A helical minibinder for bacterial ribosomal protein uS10

The starting design was a 93-residue helical minibinder that lay across strands and an adjoining loop of bacterial uS10, a protein of the small ribosomal subunit. All structures here were modeled, and every effect on binding is a prediction, not a measurement.

Target sequence: MSKQKIRIKIKSFDHKVIDDACRMIIETAQKTGAIVMGPIPLPTLIDRFTVNKSTFVHKNSREQYEMRTHKRLVDITESSSATIEELSNLSLPSGVDIEIKMIMEAGSGDSEVTEAPKKAKKPAAKKTAKKA

Starting binder sequence: DNDDKDDELNQKLLDLYLKFLDLVKNYTETYDRPTEEEDRRFYRGLRRIYEDLRRALKGRDPSKFSRKQRIGYYLKEWLALALEEWEEEFKNQ

Here is the predicted structure of the unmutated complex.
């Protein structure tokens, strides 16, 4: 199993900008040999605003504005310190908000038996101080 | 001899990965303002791909996967996260 995965959630109001940002991130991570799960769209956040009527408002007095926040999710697995350095040096277009989480999961497949199984072998402290 | 069975799995995983890419491309490029029905259709497509990945990988030992098979395994687990986000969105209506 990979020791470490990097989860990146990318947000932007502009879908073209978010697609460019995703491309740059993926290419940078792939150059360092990491396994990259490509972007997947998450539900778009839609904020609606209604302009209130006033005594000076014309027939189009009720205007509704929508602001859409596009979201993408990218996972980078089997990353190295070179991957992190290249991502830190990456220059992204403006208008992108990035959230980065580091996920640390040690699976049982990581136990190469380089060291003994946990109950095994080493009970130097297992002097069996039994109580009766 | 057993390479034929790995080749079938690898081909299945590749096919599912390509279906995933096509589903995402169609959703993002075709629908600039998707309707609720289009969102549900996208979700159902994702769920179908996830379930097919689950079946293809069922009973196999992940510690023995080749790099390409690990990619399919990571895709399956990652889709589970995305599906949870979409399911939560639909529950809030």
């Amino acid at each position: 199993m990979s020791k470490q995965k990097i989860r990146i959630k990318i947000k932007s109001f502009d879908h073209k900008v978010i697609d460019d940002a995703c491309r740059m991130i993926i290419e940078t991570a792939q150059k360092t040999g990491a396994i990259v799960m490509g972007p997947i769209p998450l539900p778009t956040l839609i904020d609606r605003f209604t302009v209130n009527k006033s005594t000076f408002v014309h027939k189009n007095s009720r205007e509704q504005y929508e602001m859409r926040t596009h979201k993408r999710l990218v996972d980078i697995t089997e990353s190295s310190s070179a991957t992190i350095e290249e991502l830190s040096n990456l220059s992204l277009p403006s208008g992108v908000d990035i959230e980065i989480k580091m996920i640390m999961e040690a699976g049982s497949g990581d136990s190469e038996v380089t060291e003994a199984p946990k109950k095994a072998k080493k009970p130097a402290a297992k002097k069996t101080a039994k109580k009766a | 001899d057993n390479d034929d069975k790995d080749d079938e799995l690898n081909q299945k995983l590749l096919d599912l990965y390509l279906k995933f890419l096509d589903l995402v491309k169609n959703y993002t490029e075709t629908y600039d303002r998707p309707t609720e029905e289009e969102d549900r259709r996208f979700y159902r497509g994702l769920r179908r791909i996830y379930e097919d990945l689950r079946r293809a990988l069922k009973g196999r030992d992940p510690s023995k996967f080749s790099r390409k098979q690990r990619i399919g395994y990571y895709l399956k687990e990652w889709l589970a996260l995305a599906l949870e986000e979409w399911e939560e969105e639909f529950k809030n209506q």

The binder's third helix supplied most of the interface. Toward one end, R67 and I71 rested on target I35, R70 formed a salt bridge with target E78, and Y74 and L75 met target M37. In the middle, W78 spread over the target from M37 to I40 and across to L73 and D75, while L81 touched target R7 and A82 faced target I40. Farther along, E85, W86 and E89 lay against the target loop around L42 and P43.

The other helices approached the same loop. Binder F20 and L46 touched target I40, and binder V24, Y27, T28 and F42 gathered around target P41. From a loop of the binder, R33 reached target E66 and R68.

The first variant, L81V in the third helix, came out ahead of the starting design in the prediction. Leucine had rested on target R7, and valine kept that contact while also meeting target L73. The shorter side chain, which branches close to the backbone, may have fitted more snugly against these strands. This variant became the current lead.

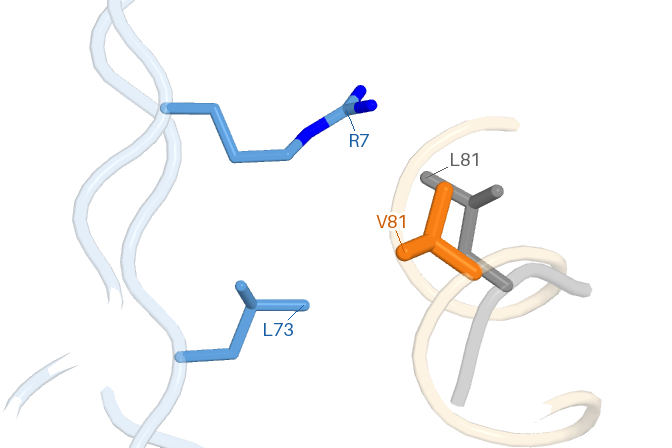
Binder mutation L81V, with the old side chain in gray, the new one in orange, and target R7 and L73 in blue. Only one of the repeated predictions is pictured each time, with dashes for its possible hydrogen bonds; the description keeps to bonds found in a majority of the models.

P62E, in the binder loop preceding the third helix, was predicted to be neutral. Proline had touched M1 at the target's amino terminus, whereas glutamate found no lasting partner. Chain ends are often mobile, so the contact may have been worth little. The mutation was not kept.

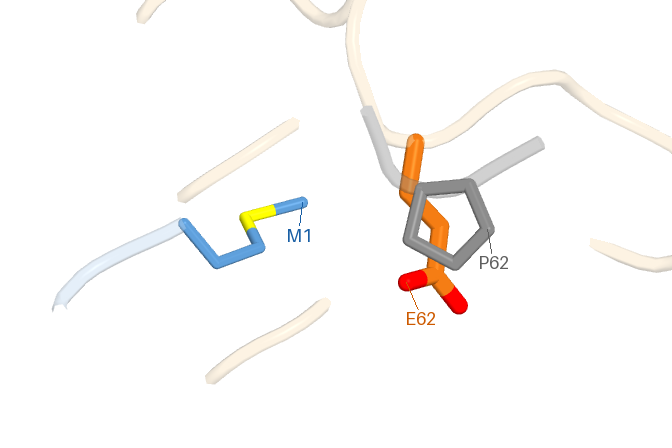
Binder mutation P62E, shown with target M1.

With R70H in the third helix, predicted affinity was lower than for the current lead. Arginine had formed a salt bridge with target E78, but histidine made no consistent contact with the target. Histidine is shorter and mostly uncharged near neutral pH, so it probably lacked both the reach and the charge to pair with the carboxylate. Arginine stayed.

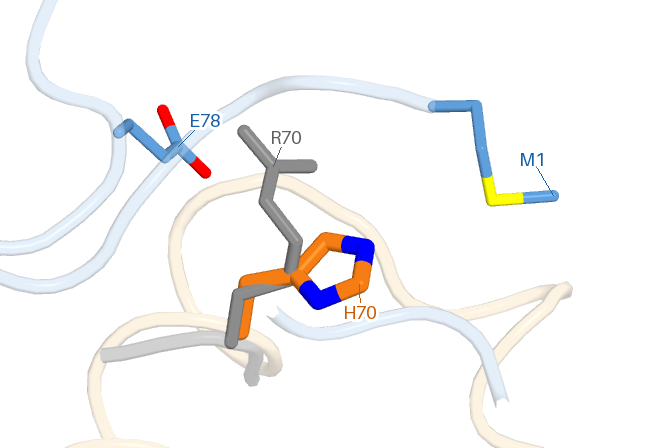
Binder mutation R70H, shown with target M1 and E78.

F20Y, in the first helix, left the prediction about where it had been. Phenylalanine had leaned on target I40, while tyrosine only grazed target G38, P39 and I40. Binder V24 picked up a contact with I40, which may have offset the looser fit of the ring. The current lead was unchanged.

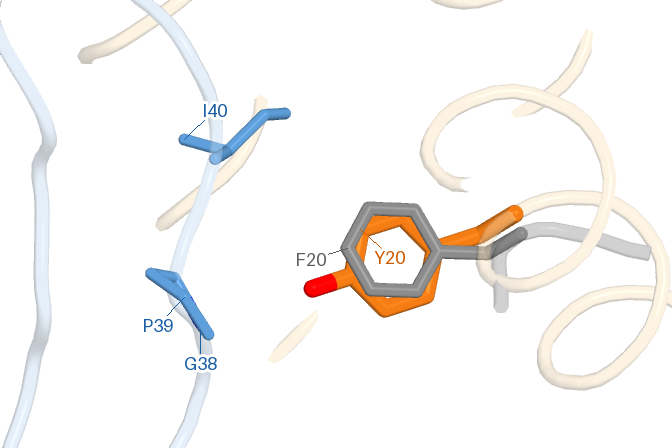
Binder mutation F20Y beside target G38, P39 and I40.

The variant carrying V24F, also in the first helix, was about as likely to bind as the current lead, by the model. The ring preserved valine's contact with target P41 and extended to P39, and binder W78 gained a hydrogen bond to the backbone of target L73. These additions brought no clear predicted benefit, for reasons the contacts did not reveal, and valine was retained.

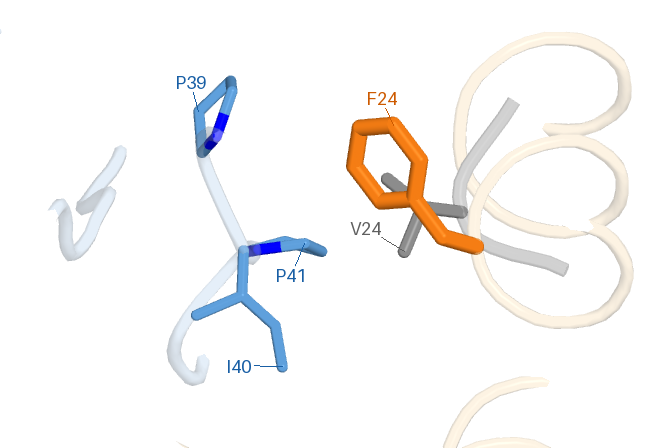
Binder mutation V24F beside target P39, I40 and P41.

R33E reversed a charge in the loop after the first helix and was expected neither to help nor to hurt. Arginine had paired with target E66 while lying close to the positive target R68. Glutamate paired with R68 and lay close to the negative E66. Either residue thus met both attraction and repulsion, which plausibly made the exchange an even one. It was not adopted.

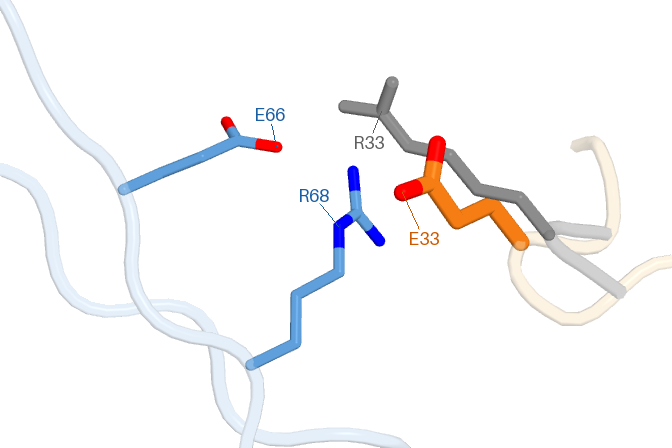
Binder mutation R33E, shown with target E66 and R68.

Y74N, in the third helix, was predicted to be strongly deleterious. Tyrosine had covered target M1, I35, M37, T77 and E78 and had formed a hydrogen bond with E78. Asparagine touched only M37. Although an amide can also form hydrogen bonds, this short side chain apparently could neither reach the glutamate nor replace the ring's broad nonpolar face. The variant was set aside.

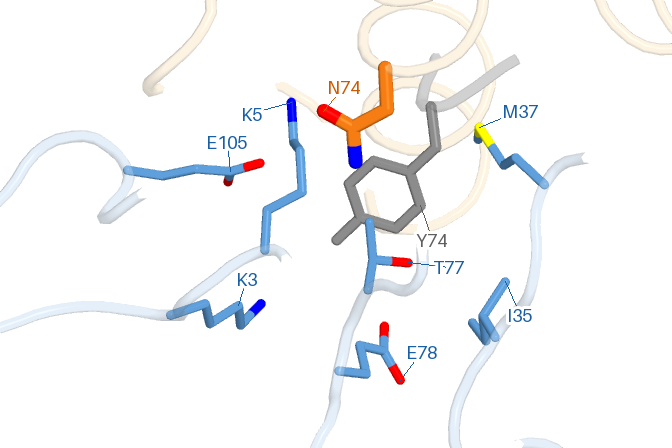
Binder mutation Y74N among target residues including I35, M37, T77 and E78.

Y74F, at the same position, came out behind the current lead, though by less than asparagine had. The ring still lay on target I35, M37, T77 and E78, but the hydrogen bond to E78 and the contact with M1 were gone. A new hydrogen bond between binder D32 and target H15 did not make up the difference. Together, the two variants suggested that ring and hydroxyl each contributed, and tyrosine was kept.

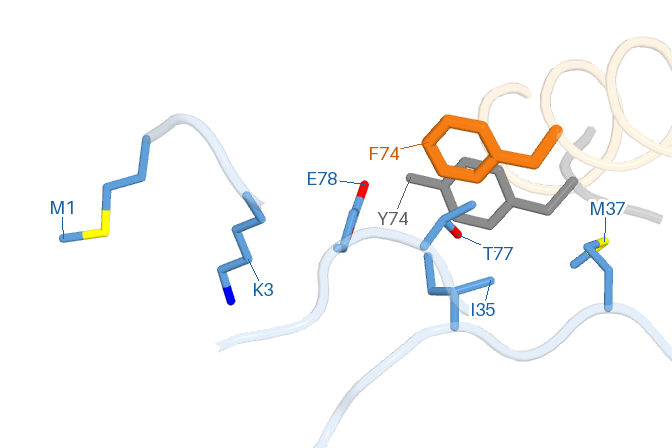
Binder mutation Y74F among target residues including M1, I35, M37, T77 and E78.

In the second helix, F42V made the design much less likely to bind, by the model. Phenylalanine had rested against target P41, whereas valine had no stable hold on the target. Aromatic faces pair well with proline rings, and losing that pairing was the likeliest cause. Elsewhere, binder D32 gained a salt bridge with target R68, and binder R33 came near the similarly charged target R48. The mutation was dropped.

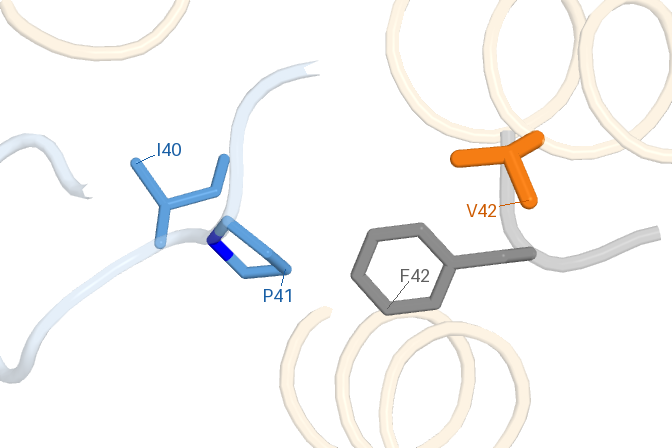
Binder mutation F42V beside target I40 and P41.

Replacing tryptophan toward the end of the third helix, in W86I, gave a far lower predicted affinity. Isoleucine still touched target L42 and P43, but it had no counterpart to the indole NH that had bonded to the backbone of target P41. Other contacts also lapsed: binder F20 with target I40, binder W78 with target P39, and binder V81 with target L73. New salt bridges from binder E89 to target K9 and K71, and added packing of binder R70 against target E78, did not compensate. The tryptophan, which was retained, seemed to help seat the wider interface.

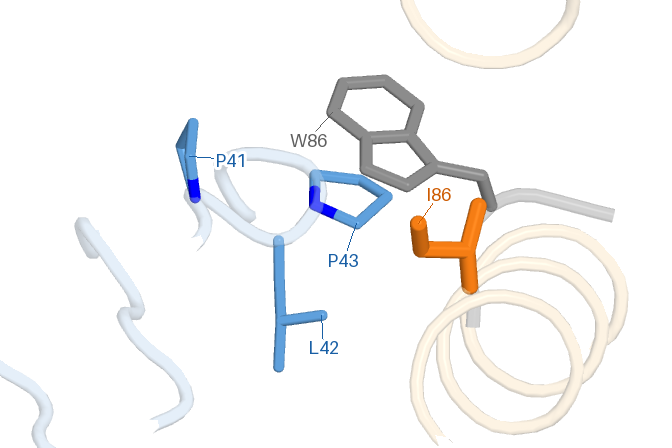
Binder mutation W86I beside target P41, L42 and P43.

W78F, in the middle of the third helix, was predicted to be beneficial. Phenylalanine kept tryptophan's contacts with target M37, G38, I40, L73 and D75, giving up target P39 and adding target V74. The smaller ring may have settled more closely against the strand while still covering the nearby hydrophobic side chains. This variant, carrying both L81V and W78F, became the current lead.

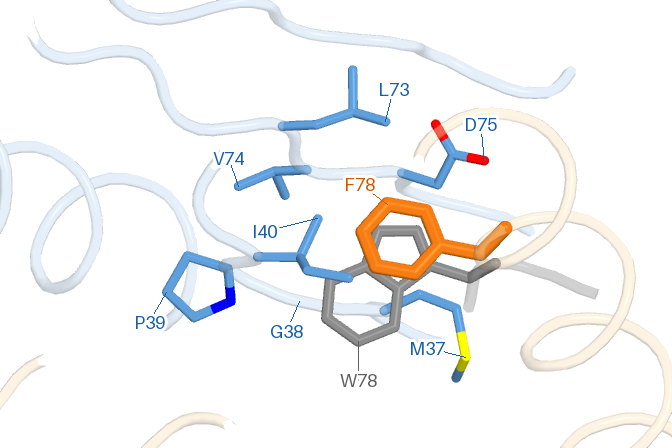
Binder mutation W78F, shown with target M37 to I40 and L73 to D75.

T28I, in the first helix, came out level with the new lead in the prediction. Threonine and isoleucine both touched target P41. The two branch at the same carbon, and trading a hydroxyl for more hydrocarbon seemingly added little to that contact. Threonine remained.

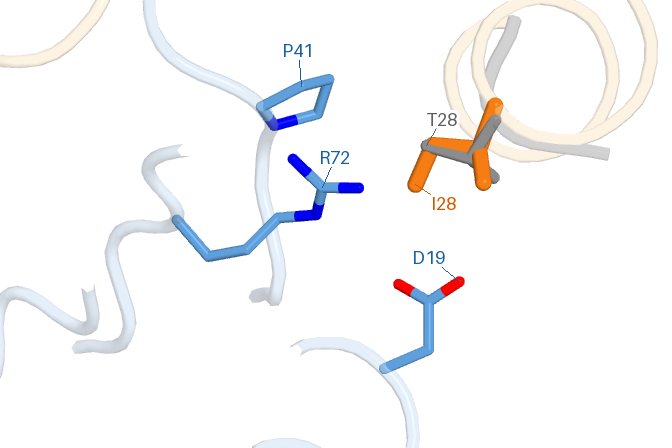
Binder mutation T28I, shown with target D19, P41 and R72.

F20Y was then tried in the presence of W78F, and predicted affinity was again about the same. This time tyrosine exchanged phenylalanine's contact with target I40 for a hydrogen bond to the backbone of target G38. A hydroxyl must shed water to form such a bond, and that cost, along with the lost packing, may have canceled the gain. Phenylalanine was kept.

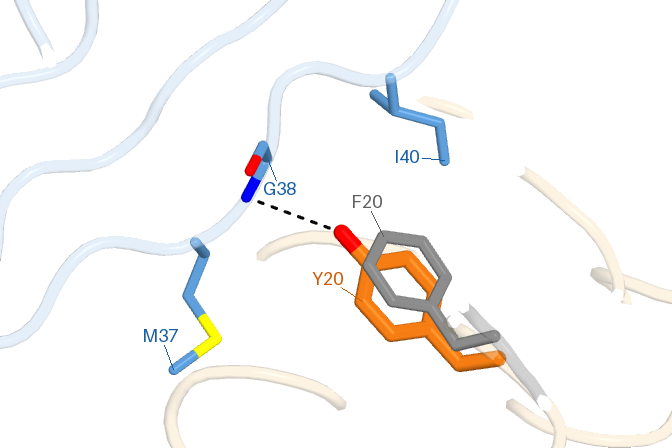
Binder mutation F20Y beside target M37, G38 and I40.

E89W, near the end of the third helix, had no clear effect on predicted binding. Tryptophan lay against target P43 as glutamate had done, and found no further partner. At this edge of the interface, much of the large ring probably went unused. The current lead stood.

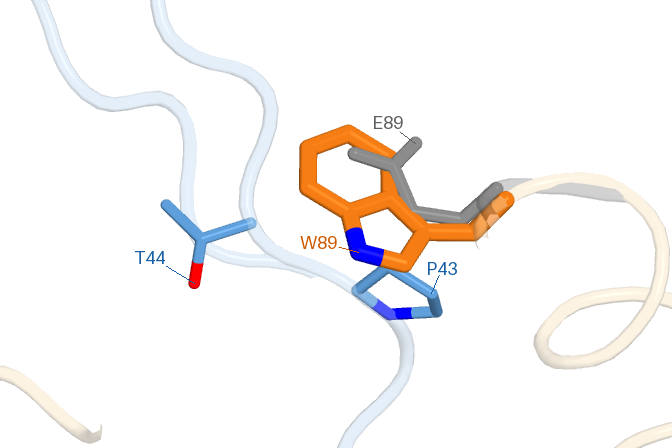
Binder mutation E89W beside target P43 and T44.

One helical turn earlier, E85N was predicted to be neutral. Glutamate had touched target L42 and formed a salt bridge with target K9, and asparagine preserved only the L42 contact. The bridge therefore appeared dispensable, as charge pairs often are when water competes for both partners. The mutation was not carried forward.

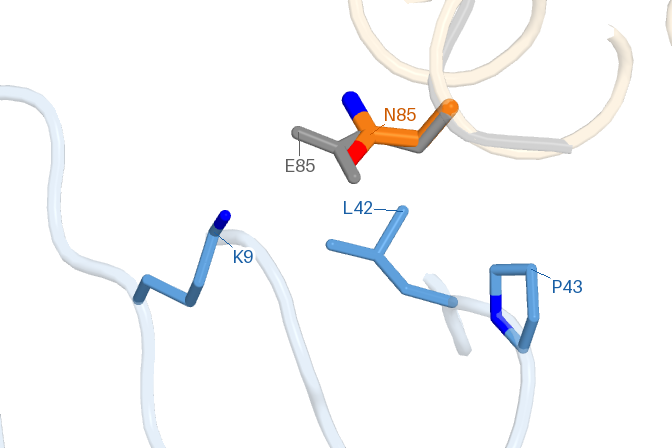
Binder mutation E85N, shown with target K9, L42 and P43.

The neighboring charge reversal, E84R, left the design no more or less likely to bind, by the model. Neither glutamate nor arginine engaged the target in any sustained way, which was consistent with a position on the third helix lying outside the binding surface. Glutamate stayed in place.

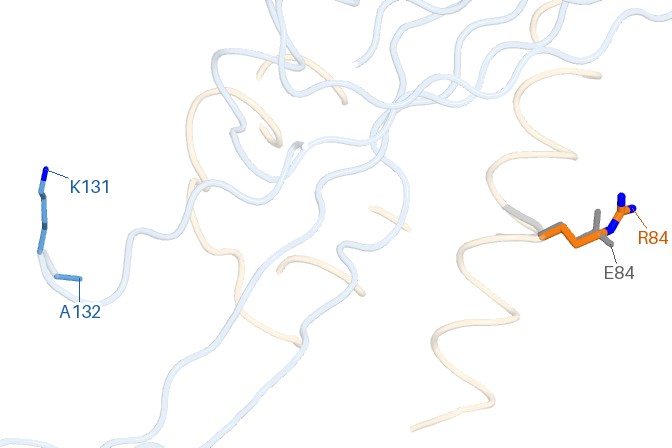
Binder mutation E84R, shown with target K131 and A132.

A82L, also in the third helix, was expected to hurt considerably. Alanine had sat against target I40, and leucine touched both I40 and L42 of the target. Around it, binder V24 and F42 gained contacts with target I40, while V24 lost target P41. The larger side chain may have crowded a space suited to a methyl group and shifted the target loop against the other helices, so that added contact did not mean a better fit. Alanine was retained.

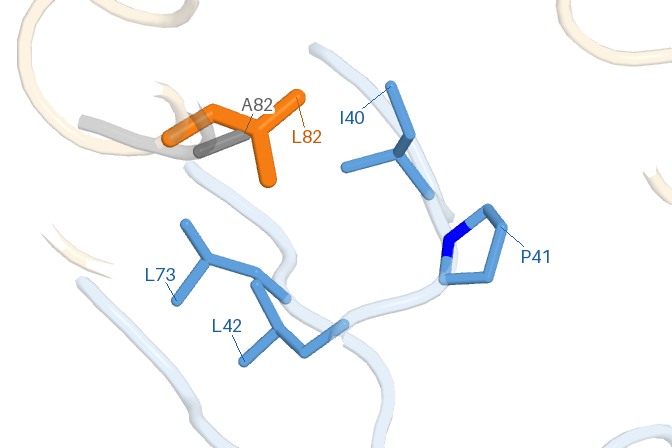
Binder mutation A82L among target I40, P41, L42 and L73.

With E85I in the same helix, the prediction was essentially unchanged. Like asparagine, isoleucine maintained the contact with target L42 and gave up the salt bridge to target K9. Charged, polar and hydrophobic side chains had now fared alike here, suggesting a tolerant position. The current lead was not replaced.

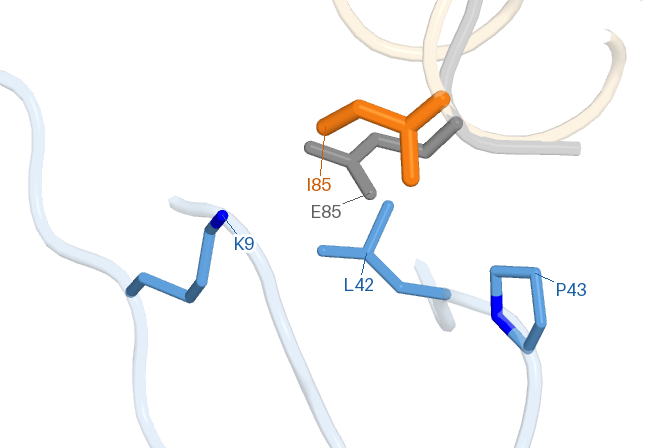
Binder mutation E85I, shown with target K9, L42 and P43.

The best design overall carried L81V and W78F. It came out far ahead of the starting design in the prediction, and its interface was modeled with confidence.

Final binder sequence: DNDDKDDELNQKLLDLYLKFLDLVKNYTETYDRPTEEEDRRFYRGLRRIYEDLRRALKGRDPSKFSRKQRIGYYLKEFLAVALEEWEEEFKNQ

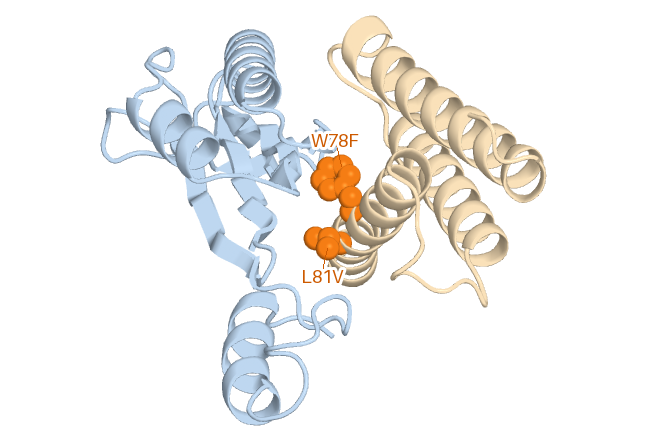
The final complex, with the target in pale blue, the binder in pale orange, and the side chains changed by W78F and L81V as orange spheres.

Against uS10, the predictions favored close coverage of the largely nonpolar stretch from target I35 to P43 and the neighboring strand, with aromatic side chains carrying much of the interface. On the binder, they favored phenylalanine at position 42 against target P41, tryptophan at 86 with its hydrogen bond to that proline's backbone, and tyrosine at 74 over target I35 and M37. Target E78 was best served by having both that tyrosine's hydroxyl and a long, positive side chain at binder position 70.

In the middle of the third helix, the predictions favored moderate size: phenylalanine over tryptophan at 78, valine over leucine at 81, and alanine over leucine at 82. Binder positions 20, 24, 28, 33, 62, 84, 85 and 89 tolerated the mutations tried but offered no predicted gain. The changes to avoid, by the model, were replacing the aromatic residues at 42, 74 or 86 with smaller nonaromatic ones, removing the polar partners of target E78, and adding bulk at 82, where the binder sat against target I40.